A tryptophan, set in a helix between a histidine and an arginine, is the most distinctive residue at this site on a DUF2218 domain-containing protein from Xanthomonadaceae. Facing it is an 86-residue minibinder. Every structure and every effect on binding described here is computed, and none has been measured.

Target sequence: MAGRARRRGVTQHCAGGGGGAAGRAYTRFPPMLPGMPPMPASRTTVASNDAARLLRTLCNHWRHKFELRRDSDTHAHIPFAEAATADFDVEGDALAIRVVHADAAGLARLQQVIESHLQRFARDETLAFDWRD

Starting binder: MPLSALLTPEERRRFREFLSRDAPSLSPERQDEYIEAMLSGARSMLTGEPSPAVRRAEREKPGFFGVLYAALPDDLDERLRAAIRR

In silico complex, binder last:
């Protein structure tokens, strides 16, 4: 009895295409494209003594709600909607988070949702979030 | 029967607070429509059937319902599954 697996068929192919570049932020010149409205975005790096577990727990929690992708054990992309996404990278003893949303109010809400979930999963560890543009 | 009947009073209050903060111009009737659309969207993720109400709401407020859906407690998903009946 497996009729529950029907999905909207919006699975992006993707894989491997440009995955060789090291690290985030090697794009020195994010272009201000005329005619393309920039979506609000923010980022934070959250210190944690077990960042990989935090990401794994977060992904297990949201995996049944969204078609998230784990390109590696240290990276996840979560498409909450076409216009609301988050990317996570484990970097040593930290979790780097980048969020994008269609508008500033939604961006602030997405930050808050991510913070509350991660803080709940952190058990006895108090997380600090300092969101930057 | 509306899907919003699956919400506890506290859950309904939190949803309305979310809507009042992020969509303050909505009348109470429009808030009820957004609550129903969100629950219909959650149901369609479980069944694979797209909901016209969710598409309309996403056009009006891009990204809004995905974030709201991420914030819902997991036991609401279990209640939706129980209500769907296979």
């Amino acid at each position: 009895m497996a009729g529950r697996a029907r999905r909207r068929g919006v699975t992006q192919h993707c894989a491997g295409g440009g995955g060789g570049a090291a690290g985030r932020a090697y794009t020195r010149f994010p272009p201000m494209l005329p005619g393309m409205p920039p979506m609000p975005a923010s980022r934070t790096t959250v210190a944690s003594n077990d960042a990989a577990r935090l990401l794994r727990t977060l992904c297990n929690h949201w995996r049944h709600k969204f078609e998230l992708r784990r390109d590696s054990d240290t990276h996840a992309h979560i498409p909450f909607a076409e216009a609301a996404t988050a990317d996570f990278d484990v970097e040593g003893d930290a979790l780097a988070i980048r969020v994008v949303h269609a508008d500033a109010a939604g961006l602030a809400r997405l930050q808050q949702v991510i913070e509350s979930h991660l803080q709940r999963f952190a058990r006895d560890e108090t997380l600090a979030f300092d969101w930057r543009d | 029967m509306p899907l919003s009947a699956l919400l506890t009073p506290e859950e309904r209050r939190r949803f309305r607070e979310f809507l009042s903060r992020d969509a303050p111009s909505l009348s109470p009737e429009r808030q009820d429509e957004y609550i129903e659309a969100m629950l219909s969207g959650a149901r369609s993720m479980l069944t694979g059937e797209p909901s016209p109400a969710v598409r309309r709401a996403e056009r009006e407020k891009p990204g809004f319902f995905g974030v709201l859906y991420a914030a819902l407690p997991d036991d609401l998903d279990e209640r939706l599954r129980a209500a769907i009946r296979r």

In the starting model, the binder's fourth helix lies against the target's Trp62, Lys65, Phe66, Phe80, Arg109, Leu110 and Val113, while its first helix also reaches Arg109. Each candidate mutates the running best, initially the starting binder, and is compared with it. All mutations are in the binder.

## Candidate 1

Q: Phe18, in the binder's first helix, rests against target Arg109, while loop residue Glu49 has no stable target contact. Up, down or flat: how does p.Phe18Tyr+p.Glu49Ile affect predicted binding?

A: Flat, so neither mutation is kept. Tyr18 still meets Arg109, and Ile49 stays off the target. Either aromatic ring can probably serve against the arginine.

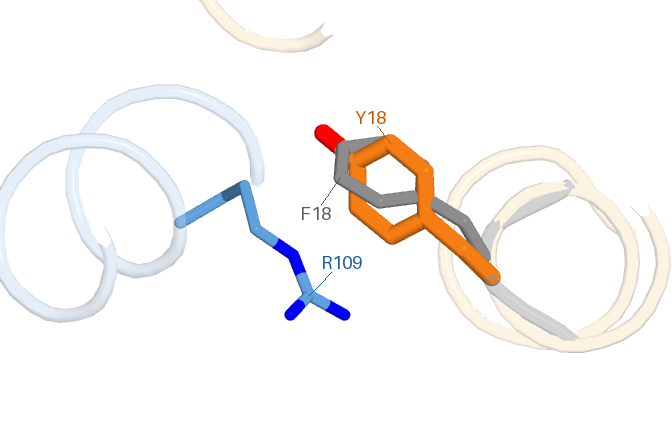
The p.Phe18Tyr mutation beside target Arg109, with the old side chain gray, the new one orange and target residues blue. Dashes in these pictures mark polar contacts in a single prediction; only those that persist from model to model count as bonds in the text.

## Candidate 2

Q: Binder Asp22, in the first helix, forms a salt bridge with target Arg109. Leu68, in the fourth, has no lasting target contact. Does p.Asp22Glu+p.Leu68Ala retain, exceed or fall short of the running best's predicted binding?

A: It far exceeds it and becomes the running best. Glu22 only grazes Arg109, and Ala68 stays off the target. The pose shifts: binder Phe18 leaves Arg109, Asp77 settles against target Lys65, and Arg81 lies against target His64 and hydrogen-bonds to its backbone. The gain may come from this reseating, though neither mutation can be credited alone.

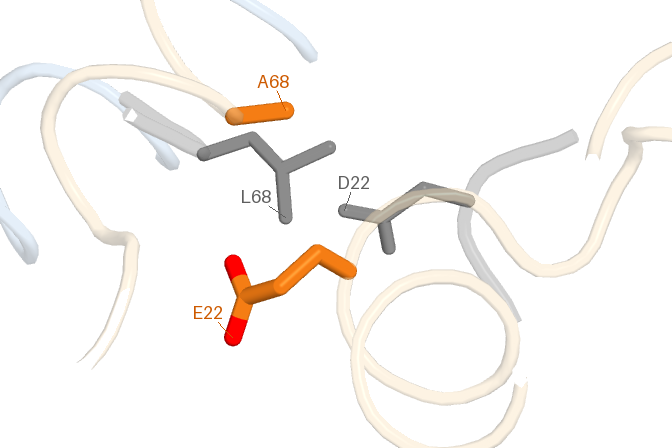
The p.Asp22Glu+p.Leu68Ala mutations, with the old binder laid onto the new pose.

## Candidate 3

Q: Binder Arg55, in the third helix, has no consistent target contact, and Phe64, in the fourth, just brushes target His101. How does p.Arg55Gly+p.Phe64Ile fare in the prediction?

A: Far worse than the running best, with no reliable placement on the target. Glycine may loosen the third helix, or isoleucine may fill the ring's space poorly. The two effects cannot be separated.

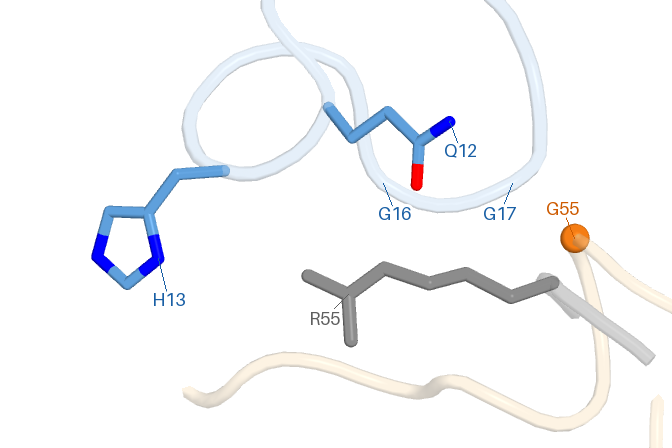
The p.Arg55Gly mutation laid onto the earlier pose, near target Gln12, His13, Gly16 and Gly17.

## Candidate 4

Q: Does p.Arg55Glu, reversing the charge of that same non-contacting binder residue, raise predicted binding?

A: It doesn't; it lowers it sharply. Glu55 skims target Tyr26, and the pose moves. Binder Met45 trades target Lys65 for Ala25 and Tyr26, Asp77 leaves Lys65, and Gly63 loses its backbone hydrogen bond to target His101, although Phe18 regains Arg109. The lost contacts may account for the drop, but why the binder moves is unclear.

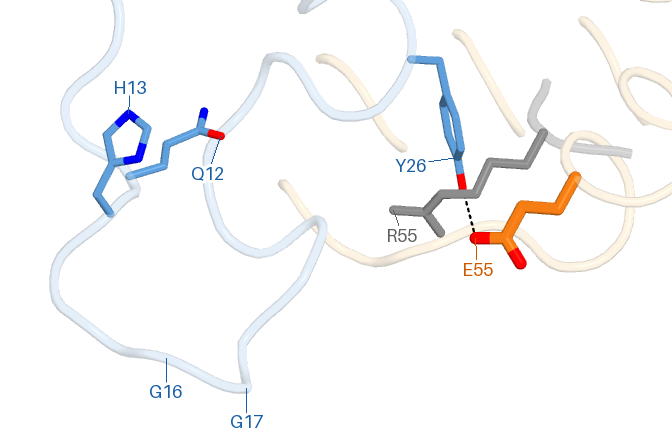
The p.Arg55Glu mutation with target Tyr26, Gln12, His13, Gly16 and Gly17.

## Candidate 5

Q: Binder Ala70, in the fourth helix, nestles against target Trp62, Phe66 and Phe80, and its backbone hydrogen-bonds to Trp62 and His117. In your opinion, does p.Ala70Leu push predicted affinity up or down?

A: Far down, and the model cannot dock the binder with confidence. An aromatic pocket might seem to invite leucine, but alanine's methyl group probably fills the available room already. Extra bulk would pry the helix away.

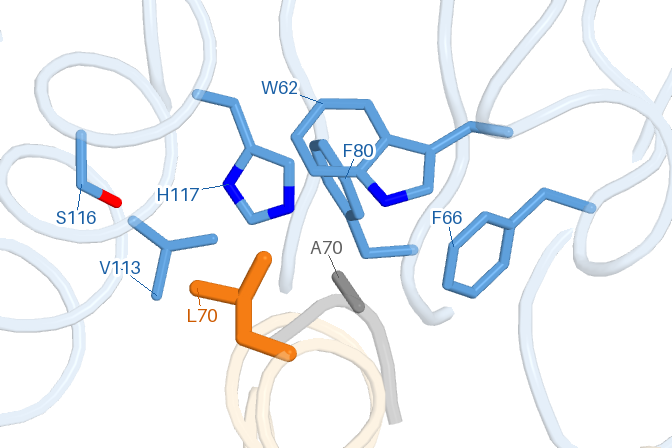
The p.Ala70Leu mutation laid onto the earlier pose, among target Trp62, Phe66, Phe80 and His117.

## Candidate 6

Q: Binder Ile84, in the fifth helix, makes no stable contact with the target. Does p.Ile84Val send computed binding up or down, or leave it flat?

A: Up, by a large margin, and it joins p.Asp22Glu+p.Leu68Ala in the running best. Val84 also stays off the target, but binder Phe64 now lies against target His101, Asp103 and Gly106. Binder Arg81 gives up its hydrogen bond to the His64 backbone. Removing a methyl group may let the binder's helices settle and present Phe64 better.

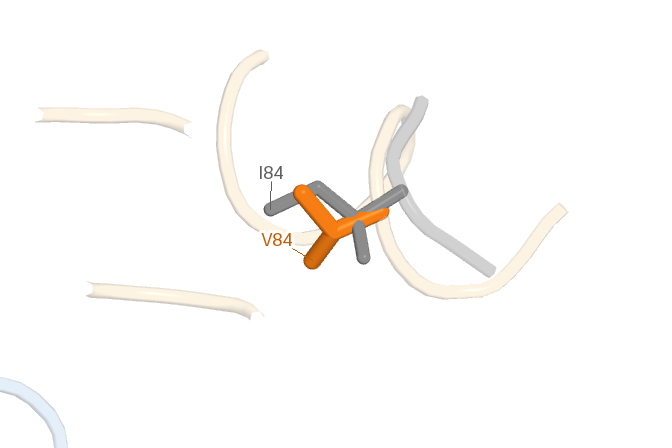
The p.Ile84Val mutation, with the old binder laid onto the new pose.

## Candidate 7

Q: Binder Val67, in the fourth helix, sits against target Arg109 and Leu110. Is p.Val67Pro expected to retain, exceed or fall short of the running best's binding?

A: It falls far short, and no convincing pose emerges. Proline has no amide hydrogen and constrains the backbone, so it probably distorts the helix that carries much of the interface.

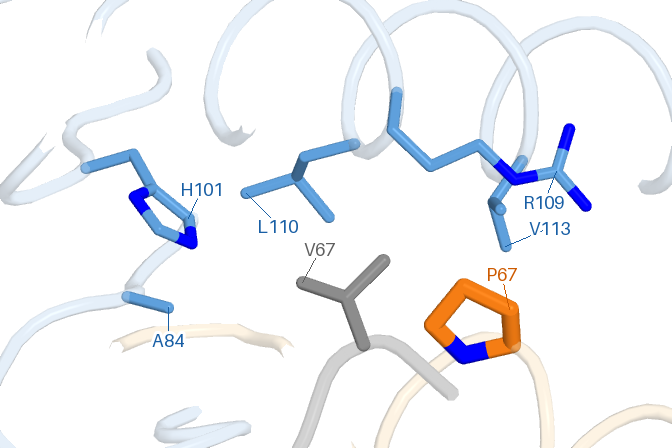
The p.Val67Pro mutation laid onto the earlier pose, near target Arg109, Leu110 and Val113.

## Candidate 8

Q: Binder Val54, in the third helix, has no regular target contact. Gly66, in the fourth, lightly touches the target's Phe66, Phe80 and Ala81. How would you describe the modelled binding of p.Val54Tyr+p.Gly66Phe?

A: It fares far worse, with no dependable pose. Glycine may be what lets the helix approach so closely, leaving no room for a ring, but Tyr54 could also be responsible.

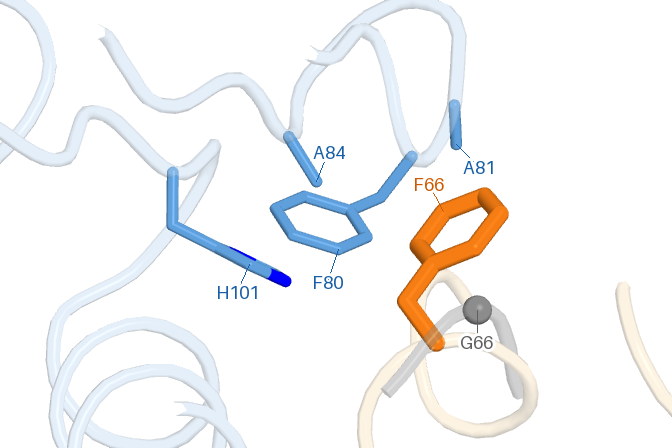
The p.Gly66Phe mutation beside target Phe80, Ala81, Ala84 and His101.

## Candidate 9

Q: Binder Met45, in the second helix, lies along target His64, Lys65, Phe66 and Glu67, while Ala68 stays off the target. Say whether p.Met45Ile+p.Ala68Phe raises predicted binding.

A: It doesn't; it lowers it greatly. Neither new residue holds a target contact, the pose shifts, and binder Phe64 leaves target His101, Asp103 and Gly106. Branched isoleucine may lack methionine's flexible reach, and Phe68 may crowd the binder's interior. Either could drive the loss.

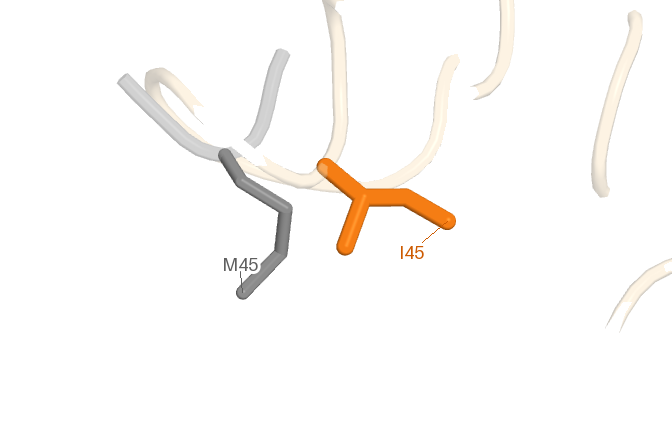
The p.Met45Ile mutation, with the old binder laid onto the new pose.

## Candidate 10

Q: Binder Tyr69, in the fourth helix, leans on target Lys65 and Phe66, with a backbone hydrogen bond to Lys65. Which way do you think p.Tyr69Glu pushes computed affinity?

A: Down. Glu69 keeps the hydrogen bond and the Phe66 contact but no longer packs against Lys65. Binder Phe64 loses its target contacts, while Glu58 gains a hydrogen bond to the backbone of target Ala83. An acid near a lysine looks attractive, yet a ring covering the lysine's hydrocarbon stem seems more useful.

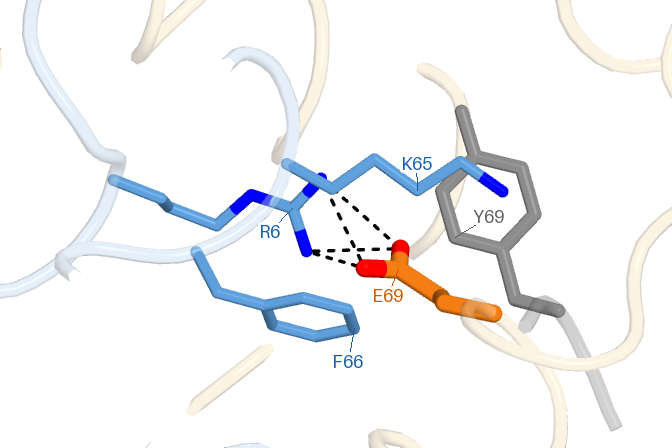
The p.Tyr69Glu mutation with target Lys65, Phe66 and Arg6.

## Candidate 11

Q: The running best still has Tyr69 against target Lys65 and Phe66. Up, down or flat: what does p.Tyr69Trp do to predicted binding?

A: Flat, so tyrosine stays. Trp69 preserves both packing contacts and the backbone hydrogen bond. The position apparently has room for a larger ring but gains nothing from it.

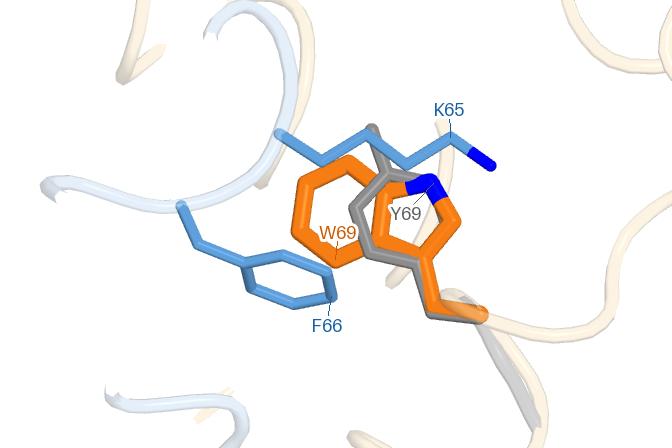
The p.Tyr69Trp mutation against target Lys65 and Phe66.

## Candidate 12

Q: In the binder's third helix, Arg55 has no lasting target contact and Glu58 grazes target Ala81. Does p.Arg55Glu+p.Glu58Asp retain, exceed or fall short of the running best's modelled binding?

A: It roughly retains it and is not adopted. Glu55 stays off the target, and Asp58 still grazes Ala81. The same p.Arg55Glu was costly in candidate 4, so its effect seems to depend on context. Either Asp58 or the Val84 now present might explain the difference.

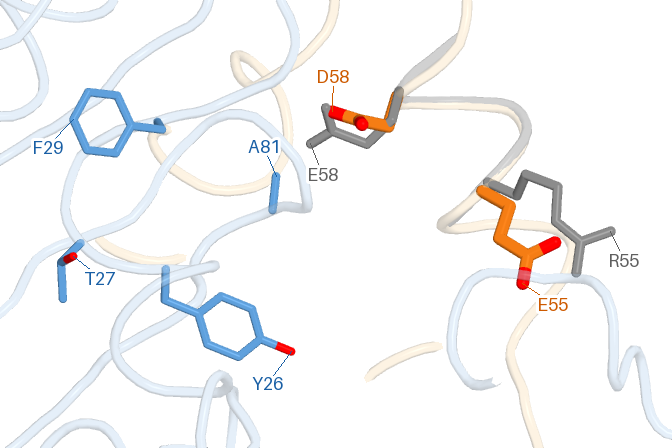
The p.Arg55Glu+p.Glu58Asp mutations with target Tyr26, Thr27, Phe29 and Ala81.

## Candidate 13

Q: Binder Val67 contacts target Arg109 and Leu110, and Arg81, in the fifth helix, rests on target His64. Briefly, how is p.Val67Ile+p.Arg81Lys predicted to fare against the running best?

A: Far worse, without a trustworthy pose, although both swaps look conservative. Isoleucine may overfill a tight space, or lysine may miss the flat guanidinium group that arginine can lay against histidine. Neither is tested alone.

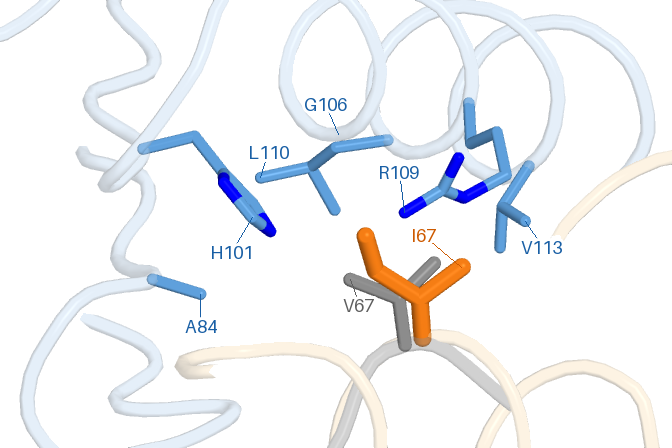
The p.Val67Ile mutation near target Gly106, Arg109, Leu110 and Val113.

## Candidate 14

Q: Binder Arg55 still holds no stable target contact. Does p.Arg55Trp raise computed binding?

A: It doesn't; it lowers it steeply. Trp55 finds target Phe29 and Pro30, but the pose shifts and binder Phe64 comes away from target His101, Asp103 and Gly106. The new contact may draw the binder out of a better seat.

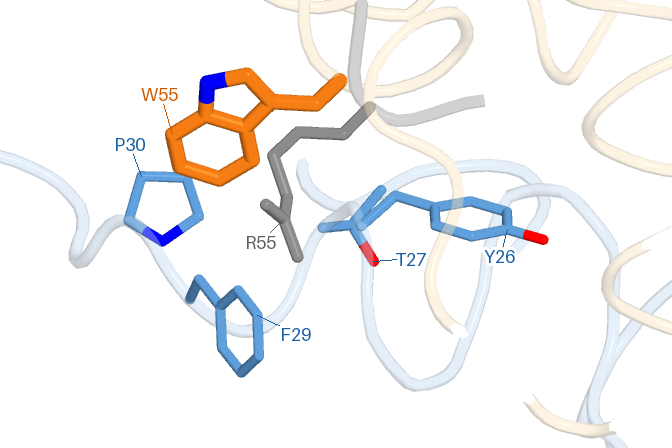
The p.Arg55Trp mutation with target Tyr26, Thr27, Phe29 and Pro30.

## Candidate 15

Q: Binder Pro50 sits in a loop, with no persistent target contact. Would you expect p.Pro50Tyr to push affinity up or down?

A: The prediction goes far down. Tyr50 gains no stable contact, and the pose moves. The contacts do not explain the loss, though proline's rigidity may help shape the loop.

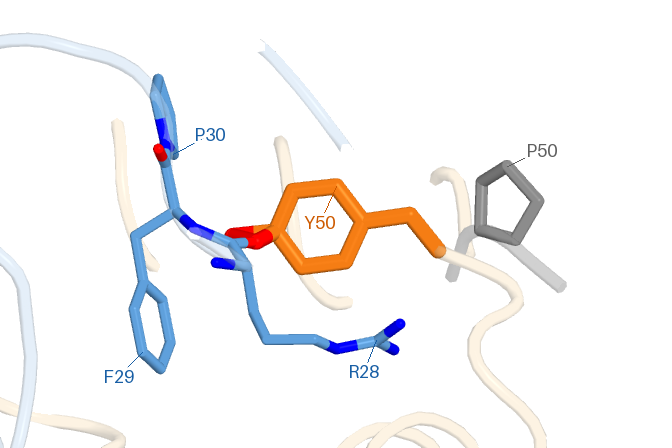
The p.Pro50Tyr mutation near target Arg28, Phe29 and Pro30, with the old binder laid onto the new pose.

## Candidate 16

Q: Binder Val67 remains against target Arg109 and Leu110. Is predicted binding up, down or flat with p.Val67Thr?

A: Flat, and valine stays. Thr67 keeps both contacts. Threonine has nearly valine's size and branching, which suggests that shape matters more here than being strictly nonpolar.

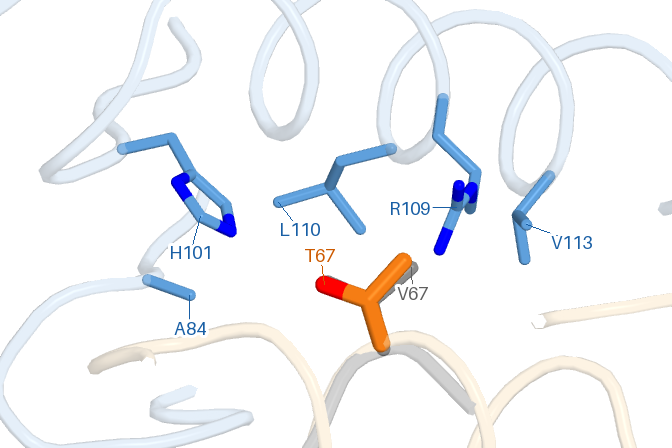
The p.Val67Thr mutation near target Arg109, Leu110 and Val113.

## Candidate 17

Q: Binder Tyr69 covers target Lys65 and Phe66. Does p.Tyr69Phe retain, exceed or fall short of the running best's computed binding?

A: It retains it, more or less, and the running best stands. Phe69 keeps tyrosine's contacts, including the backbone hydrogen bond, though binder Asp77 stops packing against Lys65. The ring appears to matter and the hydroxyl to be dispensable.

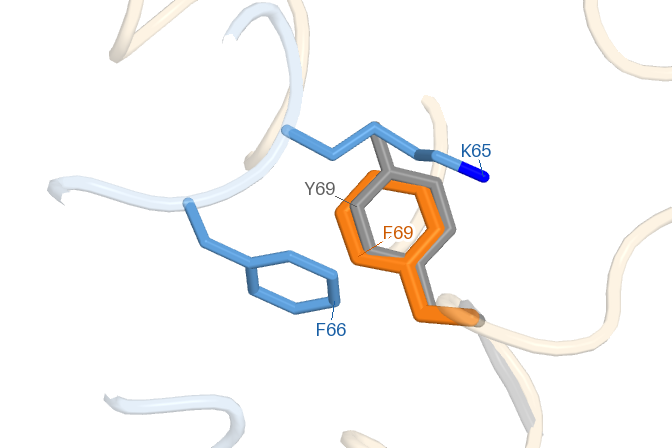
The p.Tyr69Phe mutation against target Lys65 and Phe66.

## What the target asks of a binder

The best design overall is candidate 6, carrying p.Asp22Glu+p.Leu68Ala+p.Ile84Val. It is predicted to bind far better than the start, with a confidently modelled interface.

Final binder: MPLSALLTPEERRRFREFLSREAPSLSPERQDEYIEAMLSGARSMLTGEPSPAVRRAEREKPGFFGVAYAALPDDLDERLRAAVRR

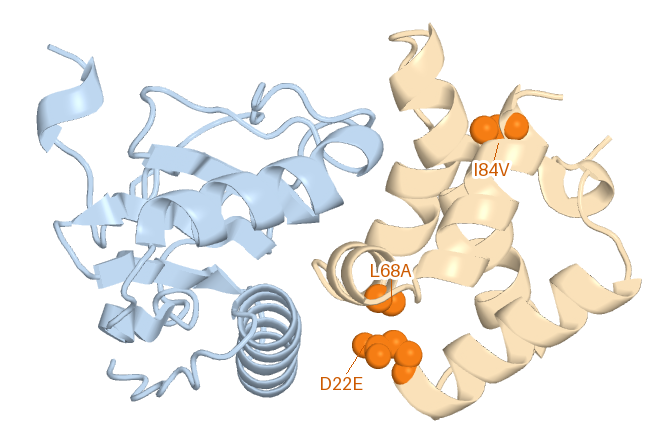
The final complex, with the target pale blue, the binder pale orange and the side chains that differ from the start as orange spheres.

The predictions favor a closely seated fourth helix. On the binder, that means tiny Ala70 against target Trp62, Phe66 and Phe80, valine or threonine at 67 against Arg109 and Leu110, and an aromatic ring at 69 over Lys65 and Phe66. In the final model, binder Ala71 meets target Val113, Phe64 covers His101, Asp103 and Gly106, and the Gly63 backbone hydrogen-bonds to His101.

Around this core, binder Met45 spans target His64 to Glu67, and Arg81 rests on His64. Binder acids Glu22, Asp74 and Asp77 form salt bridges with target Arg109, Arg120 and Lys65, respectively. Away from the interface, the predictions favor the smaller Val84, and Ala68 in company with Glu22.

They disfavor bulk at binder position 70, proline at 67, glutamate at 69, and large aromatics at 50 or 55. Paired mutations also counsel caution, less certainly, about enlarging Gly66 or Ala68 and replacing Met45, Phe64 or Arg81.